The starting design is a 65-residue minibinder with three helices, modelled against a UBP-type zinc finger domain-containing protein from Actinomycetes.

Target sequence: MAAAVSPNGSAPRCDHLDGLSPVPPRSDGCHSCQELGAGWVALLVCESCGWVACSDDSPNQHAKAHYEETDHPIARALEQGTRPRWCYVHRRPV

Starting design: QPNLESLPSVLFFGPMFERAMSAAAQYEAFREAGRRNGVSEEFIEAKIRRYAPYIREYRRRRGLQ

Here is the predicted structure of the unmutated complex.
Amino acid sequence: MAAAVSPNGSAPRCDHLDGLSPVPPRSDGCHSCQELGAGWVALLVCESCGWVACSDDSPNQHAKAHYEETDHPIARALEQGTRPRWCYVHRRPV
Amino acid sequence: QPNLESLPSVLFFGPMFERAMSAAAQYEAFREAGRRNGVSEEFIEAKIRRYAPYIREYRRRRGLQ
């Protein structure tokens, strides 16, 4: 089994992962993008509440907006399962 | 200037891609994802052009190709 490895390997542990439980995605698309008729490159899932939103390299960056509005710090890629995860506070994969 | 460590994108979320794929293949995966989901070619190419040097340096630091 290829266990998920932190992309930074030697980076300090991210304590924002503490207390998180698996959260299912609430949708299969970016609702905010769909309301605008806009596209996305990839989808992220908020690990706190399951909100699905377009990635930061997408035109509208709705996942970043979700972090800014909720302070939920951890997102994962929808299409790549639960790993790797992204921490908006530490600004790195975790 | 882009902060490479603040870009949670398909280019960074796939360590398996980084180990199994060249940077060029990773960029093509980004193009395919954007095209599939309705992103303009102009936006896709601009994003790749802006971030490619930073992605290559990130991969070089980690011993990736």
């Amino acid at each position: 089994m290829a266990a998920a490895v932190s992309p930074n390997g030697s980076a300090p542990r991210c304590d924002h992962l503490d207390g998180l439980s698996p959260v299912p995605p609430r949708s299969d698309g970016c609702h905010s993008c769909q309301e605008l008729g806009a596209g996305w490159v990839a989808l992220l899932v908020c690990e706190s509440c399951g909100w699905v939103a377009c990635s930061d390299d997408s035109p509208n960056q709705h996942a970043k907006a979700h972090y800014e509005e909720t302070d939920h710090p951890i997102a994962r890629a929808l299409e790549q399962g639960t790993r790797p995860r992204w921490c908006y506070v530490h600004r790195r994969p975790v | 200037q882009p902060n490479l460590e603040s870009l949670p994108s398909v280019l960074f979320f796939g360590p398996m891609f980084e180990r199994a794929m060249s940077a060029a293949a990773q960029y093509e995966a980004f193009r395919e994802a954007g095209r599939r989901n309705g992103v303009s070619e102009e936006f896709i190419e601009a994003k790749i052009r802006r971030y490619a040097p930073y992605i290559r340096e990130y991969r070089r630091r980690r011993g990736l190709q």

In the binder's first helix, Pro8 rests on target Asp56 and Trp86, Ser9 hydrogen-bonds to Asp57, Phe13 meets Ala77, and Pro15 meets Pro84. From the second helix, Phe30 lies against target Val41 and Asp57, and Asn37 against Trp40. Binder Val39, in the following loop, and Phe43 and Lys47, in the third helix, reach the target loops carrying Trp40 and Asp57. All structures and changes in binding here are computed, not measured.

The first candidate puts alanine in place of the binder's Phe43, which lies against target Ser58 and Pro59. With this edit, the binder is predicted to bind far less readily, and no reliable pose emerges. Aromatic rings stack well on proline, and a lone methyl group probably leaves that surface uncovered.

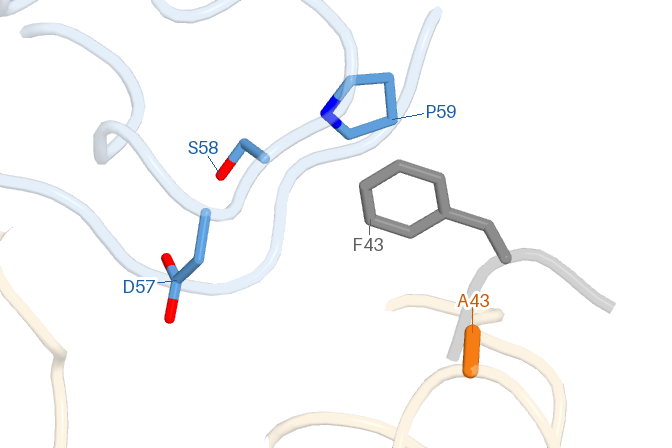
Alanine in place of Phe43 near target Asp57, Ser58 and Pro59, with the old side chain gray, the new one orange and the target's residues blue. Each close-up shows one of several predicted models, with close polar atoms joined by dashes; a bond that most other predictions lack is treated as absent in the text.

Next comes glutamine in place of Asn37, a second-helix residue that leans on target Trp40 and shares a backbone-to-backbone hydrogen bond with it. The change seems to hurt predicted binding badly, leaving the binder's placement uncertain. Glutamine keeps the amide but is a carbon longer, which may disturb the close approach the backbones need.

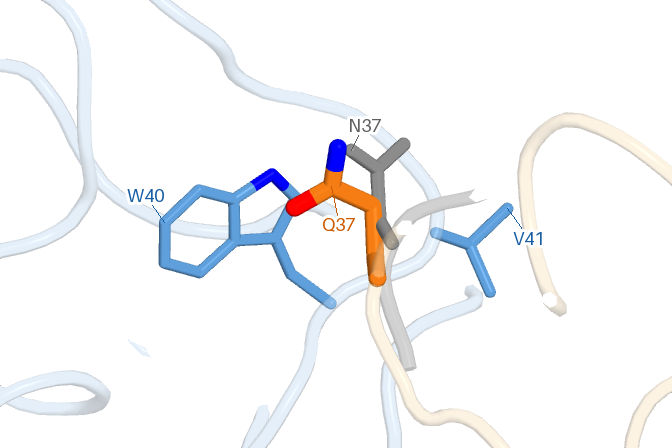
Glutamine in place of Asn37, with target Trp40 and Val41.

Glutamine in place of Pro8 alters the first-helix residue that rests on target Asp56 and Trp86. The computed effect on binding is negligible. In a shifted pose, Gln8 leaves Asp56 but stays on Trp86, and binder Asn37 gains a hydrogen bond to the backbone of target Val41. Keeping the tryptophan covered may be enough.

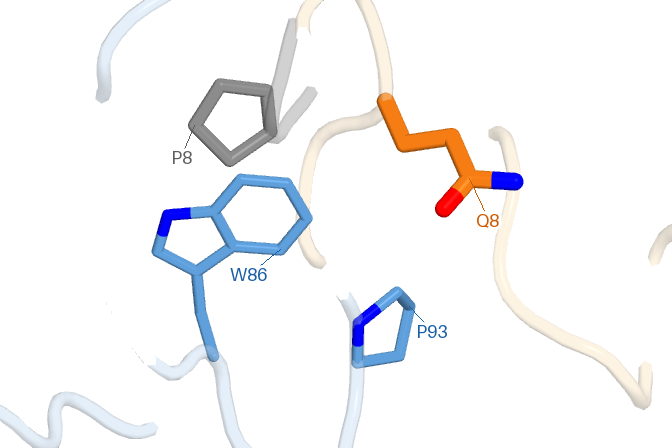
Glutamine in place of Pro8 beside target Trp86 and Pro93, with the old binder laid onto the new pose.

Another candidate has phenylalanine in place of Gly34, which sits in the second helix without lasting target contact. Predicted binding falls sharply, and the model finds no convincing pose. A glycine can matter for the space it leaves, and a ring here plausibly crowds the interface.

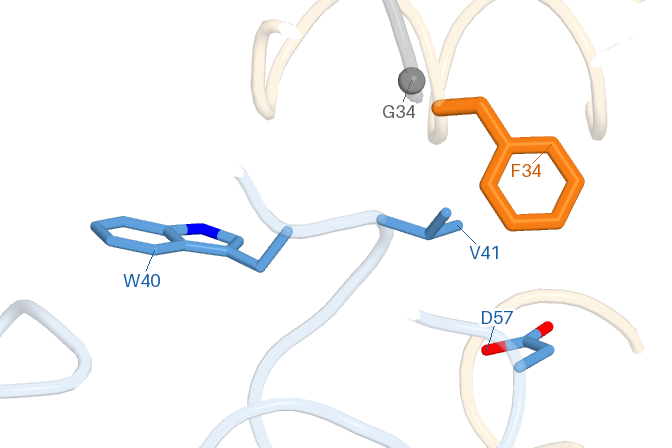
Phenylalanine in place of Gly34, laid onto the earlier pose near target Trp40, Val41 and Asp57.

Valine in place of Phe12 shrinks a first-helix side chain that only grazes target Pro84. The change seems to do little to predicted binding. Val12 brushes target Pro93 instead, suggesting that the ring contributes little in this pose.

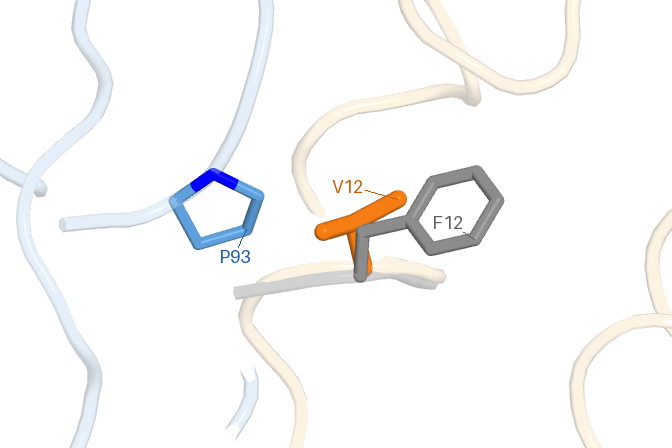
Valine in place of Phe12, with target Pro93.

Glutamine in place of Glu5 removes a charge from the binder's opening loop, where it lightly touches target Trp86, Arg91 and Arg92. The prediction shows essentially no effect. Gln5 lies against Arg91 and hydrogen-bonds to it, but such exposed bonds compete with water and may bring little net gain.

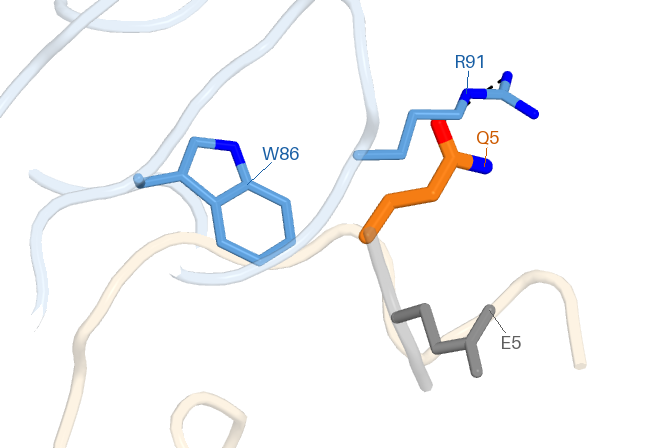
Glutamine in place of Glu5, with target Trp86 and Arg91.

Asparagine in place of Arg62 changes a third-helix residue with no persistent target contact. The binder is expected to bind much as before. Asn62 also stays clear of the target, which likely explains the indifference.

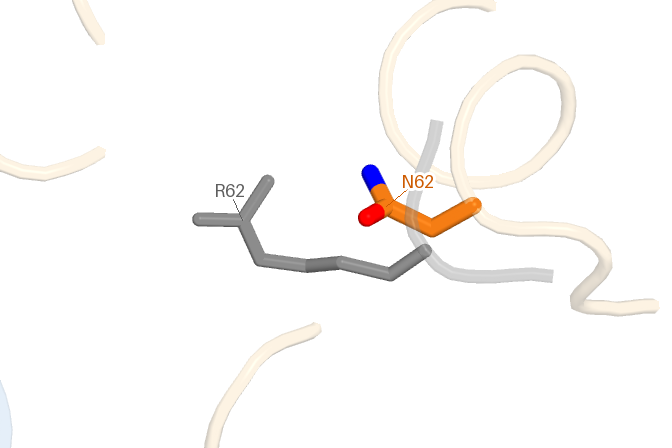
Asparagine in place of Arg62, with the old binder laid onto the new pose and no target residue close enough to draw.

Isoleucine in place of Gly34 returns to the second-helix position that makes no regular target contact. This edit seems to hurt predicted binding. Ile34 finds no stable partner, the pose moves, and binder Phe30 comes off target Val41 and Asp57. Together with the phenylalanine result, this suggests that bulk here keeps the helix from seating.

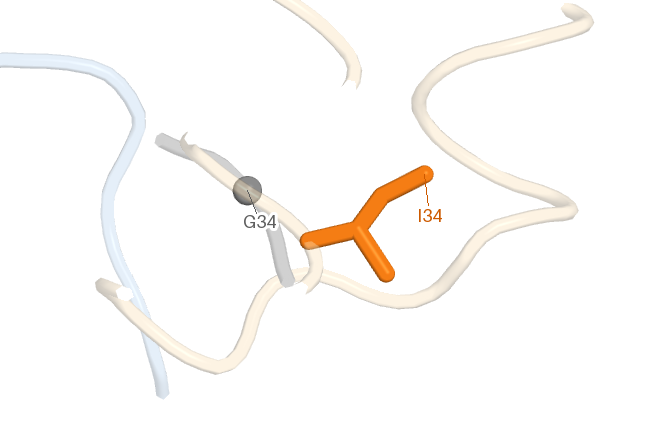
Isoleucine in place of Gly34, with the old binder laid onto the new pose and no target residue in range.

Isoleucine in place of Phe43 offers a branched hydrocarbon where the ring meets target Ser58 and Pro59. The computed outcome is strongly unfavorable, with no dependable pose. Hydrophobicity alone appears insufficient, so the ring's broad, flat shape probably matters.

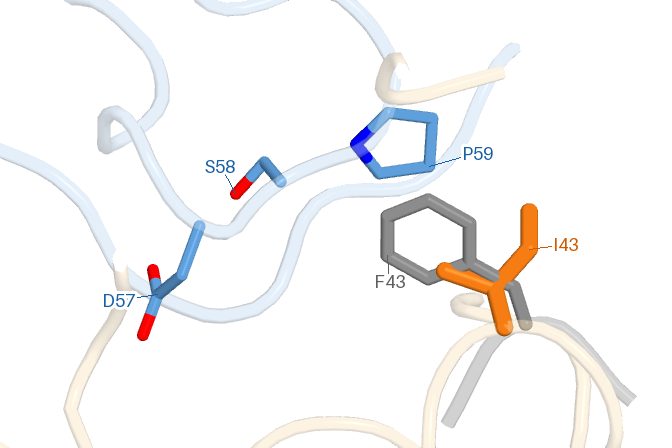
Isoleucine in place of Phe43, laid onto the earlier pose by target Asp57, Ser58 and Pro59.

Lysine in place of Met16 adds a charge at a first-helix position with no sustained target contact. The binder is now predicted to bind less readily. The pose shifts, though Lys16 does not settle on the target either, so the contacts leave this loss unexplained.

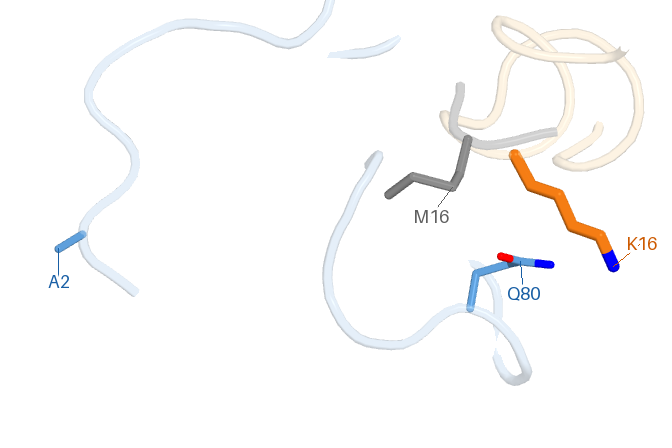
Lysine in place of Met16, with target Ala2 and Gln80.

Valine in place of Ser6 changes a loop residue that skims target Trp86 and Arg91. It seems to leave predicted binding about where it was. Val6 rests on Arg91, and binder Asn37 gains a hydrogen bond to the backbone of target Val41. Neither addition appears to count for much.

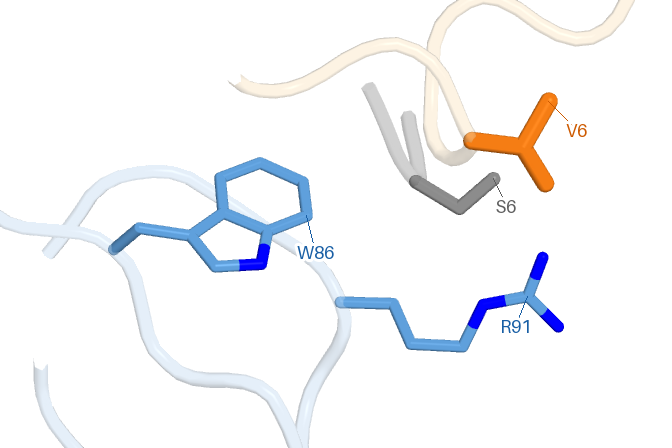
Valine in place of Ser6, with target Trp86 and Arg91.

Histidine in place of Leu7 alters the neighboring loop residue, which just brushes target Trp86. The computed effect is favorable, and this candidate replaces the starting design as the current lead. His7 still only grazes Trp86, but the pose shifts, bringing binder Leu11 onto target Leu44 and binder Phe12 onto target Val41. The gain probably comes from this reseating of the first helix, though why histidine prompts it is unclear.

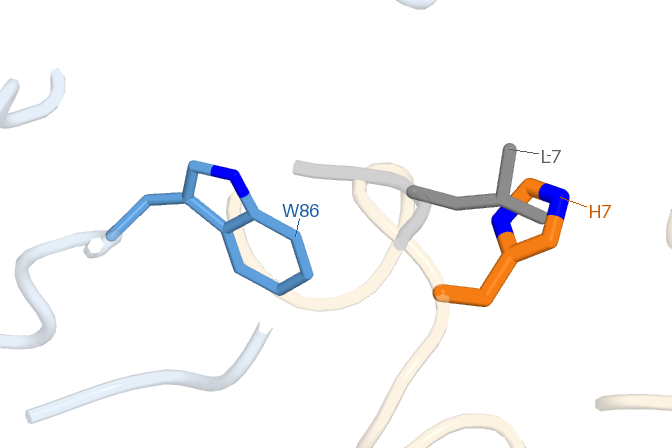
Histidine in place of Leu7, with target Trp86.

With His7 carried forward, the next edit is valine in place of Pro8, which sits against target Asp56 and Trp86. The binder is expected to bind less readily than the current lead. Val8 holds no lasting contact, and the pose moves. Binder Lys47 settles on target Asp57, but binder Leu11 leaves Pro84 and Trp86, and binder Tyr51 loses its hydrogen bond to Asp57. Unlike proline or glutamine, valine branches close to the backbone, which may keep it from lying against the tryptophan.

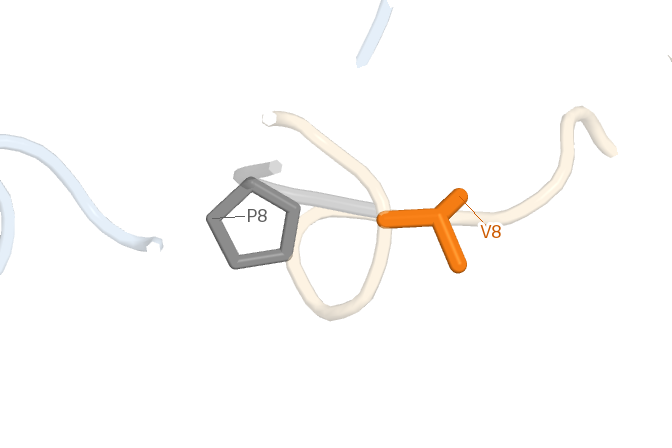
Valine in place of Pro8, with the old binder laid onto the new pose and no target residue near enough to show.

Glutamate in place of Ser6 brings a negative charge to the loop position that grazes target Trp86 and Arg91. The change seems to make no real difference to predicted binding. Glu6 touches the same residues just as lightly. As with valine, the position appears too peripheral to matter much, even beside an opposite charge.

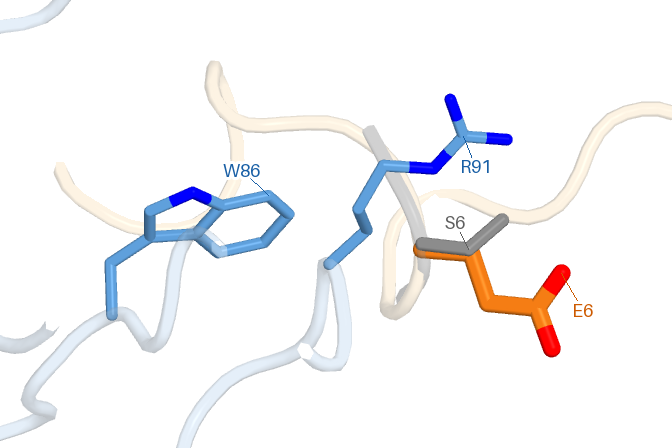
Glutamate in place of Ser6, with target Trp86 and Arg91.

Histidine in place of Phe43 sets a smaller, polar ring at the site facing target Ser58 and Pro59. The prediction is strongly unfavorable. His43 keeps Pro59 and hydrogen-bonds to the backbone of Asp57, but loses Ser58. As the pose shifts, binder Val39 gains contact with target Val41 while binder Ala33 loses it. Taken with alanine and isoleucine, this suggests that the site needs a ring that is both broad and nonpolar.

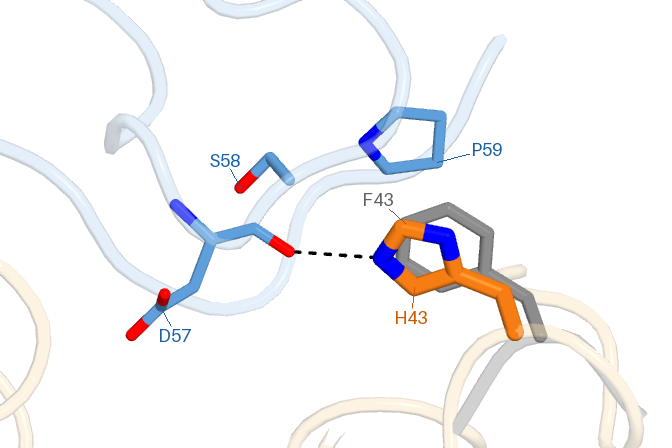
Histidine in place of Phe43, with target Asp57, Ser58 and Pro59.

Phenylalanine in place of Lys47 changes a third-helix residue that, in the current lead, only skims target Asp56 and Asp57. The binder is now predicted to bind less readily. Phe47 lies on Asp57 and binder Val39 reaches target Val41, but binder Tyr51 loses both its packing and its hydrogen bond with Asp57. The likely cost is trading a hydrogen-bond donor and a nearby positive charge for a ring that offers the carboxylate neither.

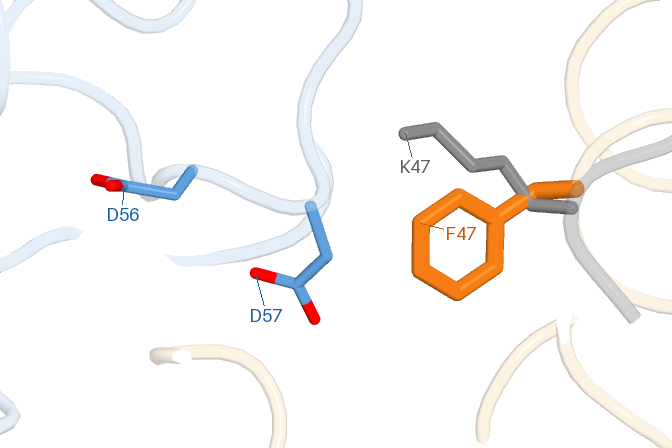
Phenylalanine in place of Lys47, with target Asp56 and Asp57.

Tyrosine in place of Val39 enlarges the binder loop residue nestled against target Gly39, Trp40 and Pro59. The change seems to hurt predicted binding severely, and no trustworthy pose results. The niche between these target loops is probably too tight for a tyrosine ring.

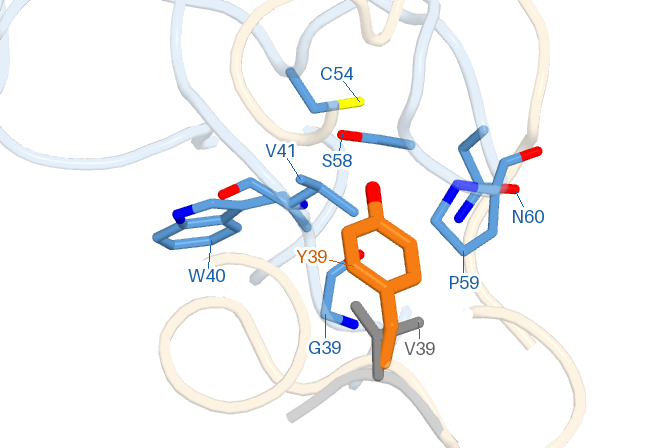
Tyrosine in place of Val39, laid onto the earlier pose among target Gly39, Trp40, Val41, Cys54, Ser58, Pro59 and Asn60.

Methionine in place of Leu11 alters a first-helix residue lying against target Leu44, Pro84, Arg85 and Trp86. The computed effect is favorable, and this candidate, which keeps His7, becomes the current lead. Met11 retains Pro84, Arg85 and Trp86 while exchanging Leu44 for Arg76. Its longer, unbranched chain plausibly follows this uneven surface better while staying nonpolar.

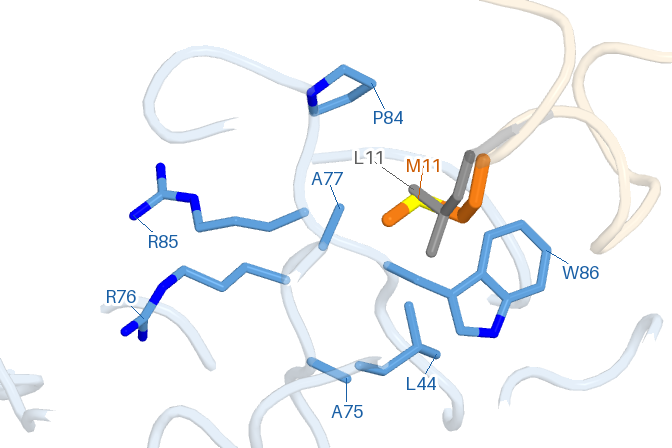
Methionine in place of Leu11, with target Leu44, Ala75, Arg76, Ala77, Pro84, Arg85 and Trp86.

Valine in place of Pro8 is now tried alongside His7 and Met11, with the proline still resting on target Asp56 and Trp86. The binder is predicted to bind far less readily. Val8 again has no stable partner. The shifted pose brings binder Ser9 onto target Asp57 and binder Met16 onto target Pro84, but pulls Met11 off Arg76, Pro84 and Arg85. In both backgrounds, valine here appears to unseat position 11.

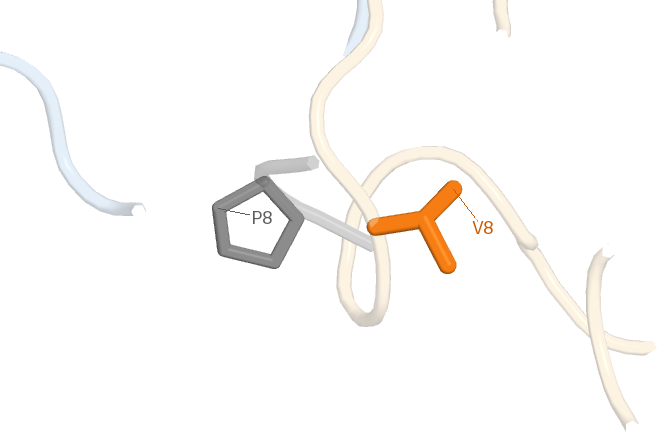
Valine in place of Pro8 in the Met11 design, with the old binder laid onto the new pose and no target residue in range.

The best design overall carries histidine in place of Leu7 and methionine in place of Leu11. It is predicted to bind far better than the starting design, with a confidently modelled interface.

Final design: QPNLESHPSVMFFGPMFERAMSAAAQYEAFREAGRRNGVSEEFIEAKIRRYAPYIREYRRRRGLQ

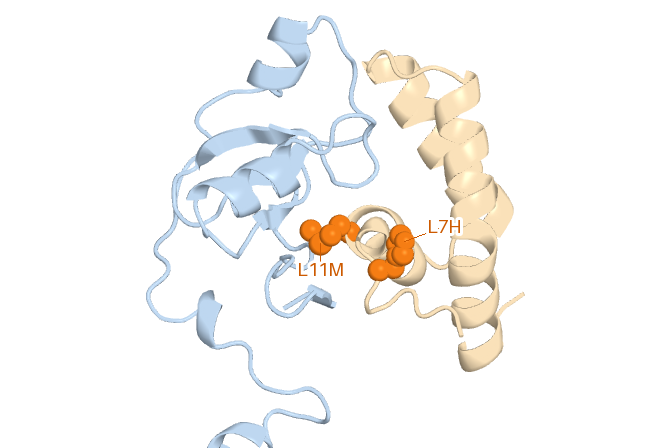
The whole final complex, with the target pale blue, the binder pale orange and the side chains that differ from the start as orange spheres.

The predictions favor a binder that covers the target's Trp86 region with its first helix. That means a flexible, nonpolar methionine at position 11 against target Arg76 and Pro84 through Trp86, and a residue at position 8 that stays on Trp86, as proline does. Histidine at position 7 appears to help indirectly. Binder Val10 and Pro15 extend this patch, while binder Arg19 sits near the like-charged target Arg83, a pairing left untested.

Against the target's Trp40 and Pro59 loops, the predictions favor close fit: phenylalanine's nonpolar ring at 43, a compact valine at 39, asparagine at 37 and glycine at 34. Binder Phe12, Phe30 and Ala33 cover target Val41, and target Asp57 appears best served by a hydrogen-bond donor such as binder Tyr51.

The computed results argue against bulk at binder positions 34 and 39, a longer amide at 37, smaller or polar replacements at 43, valine at 8, lysine at 16 and phenylalanine at 47. Positions 5, 6 and 62 tolerate the edits tried, with no predicted gain.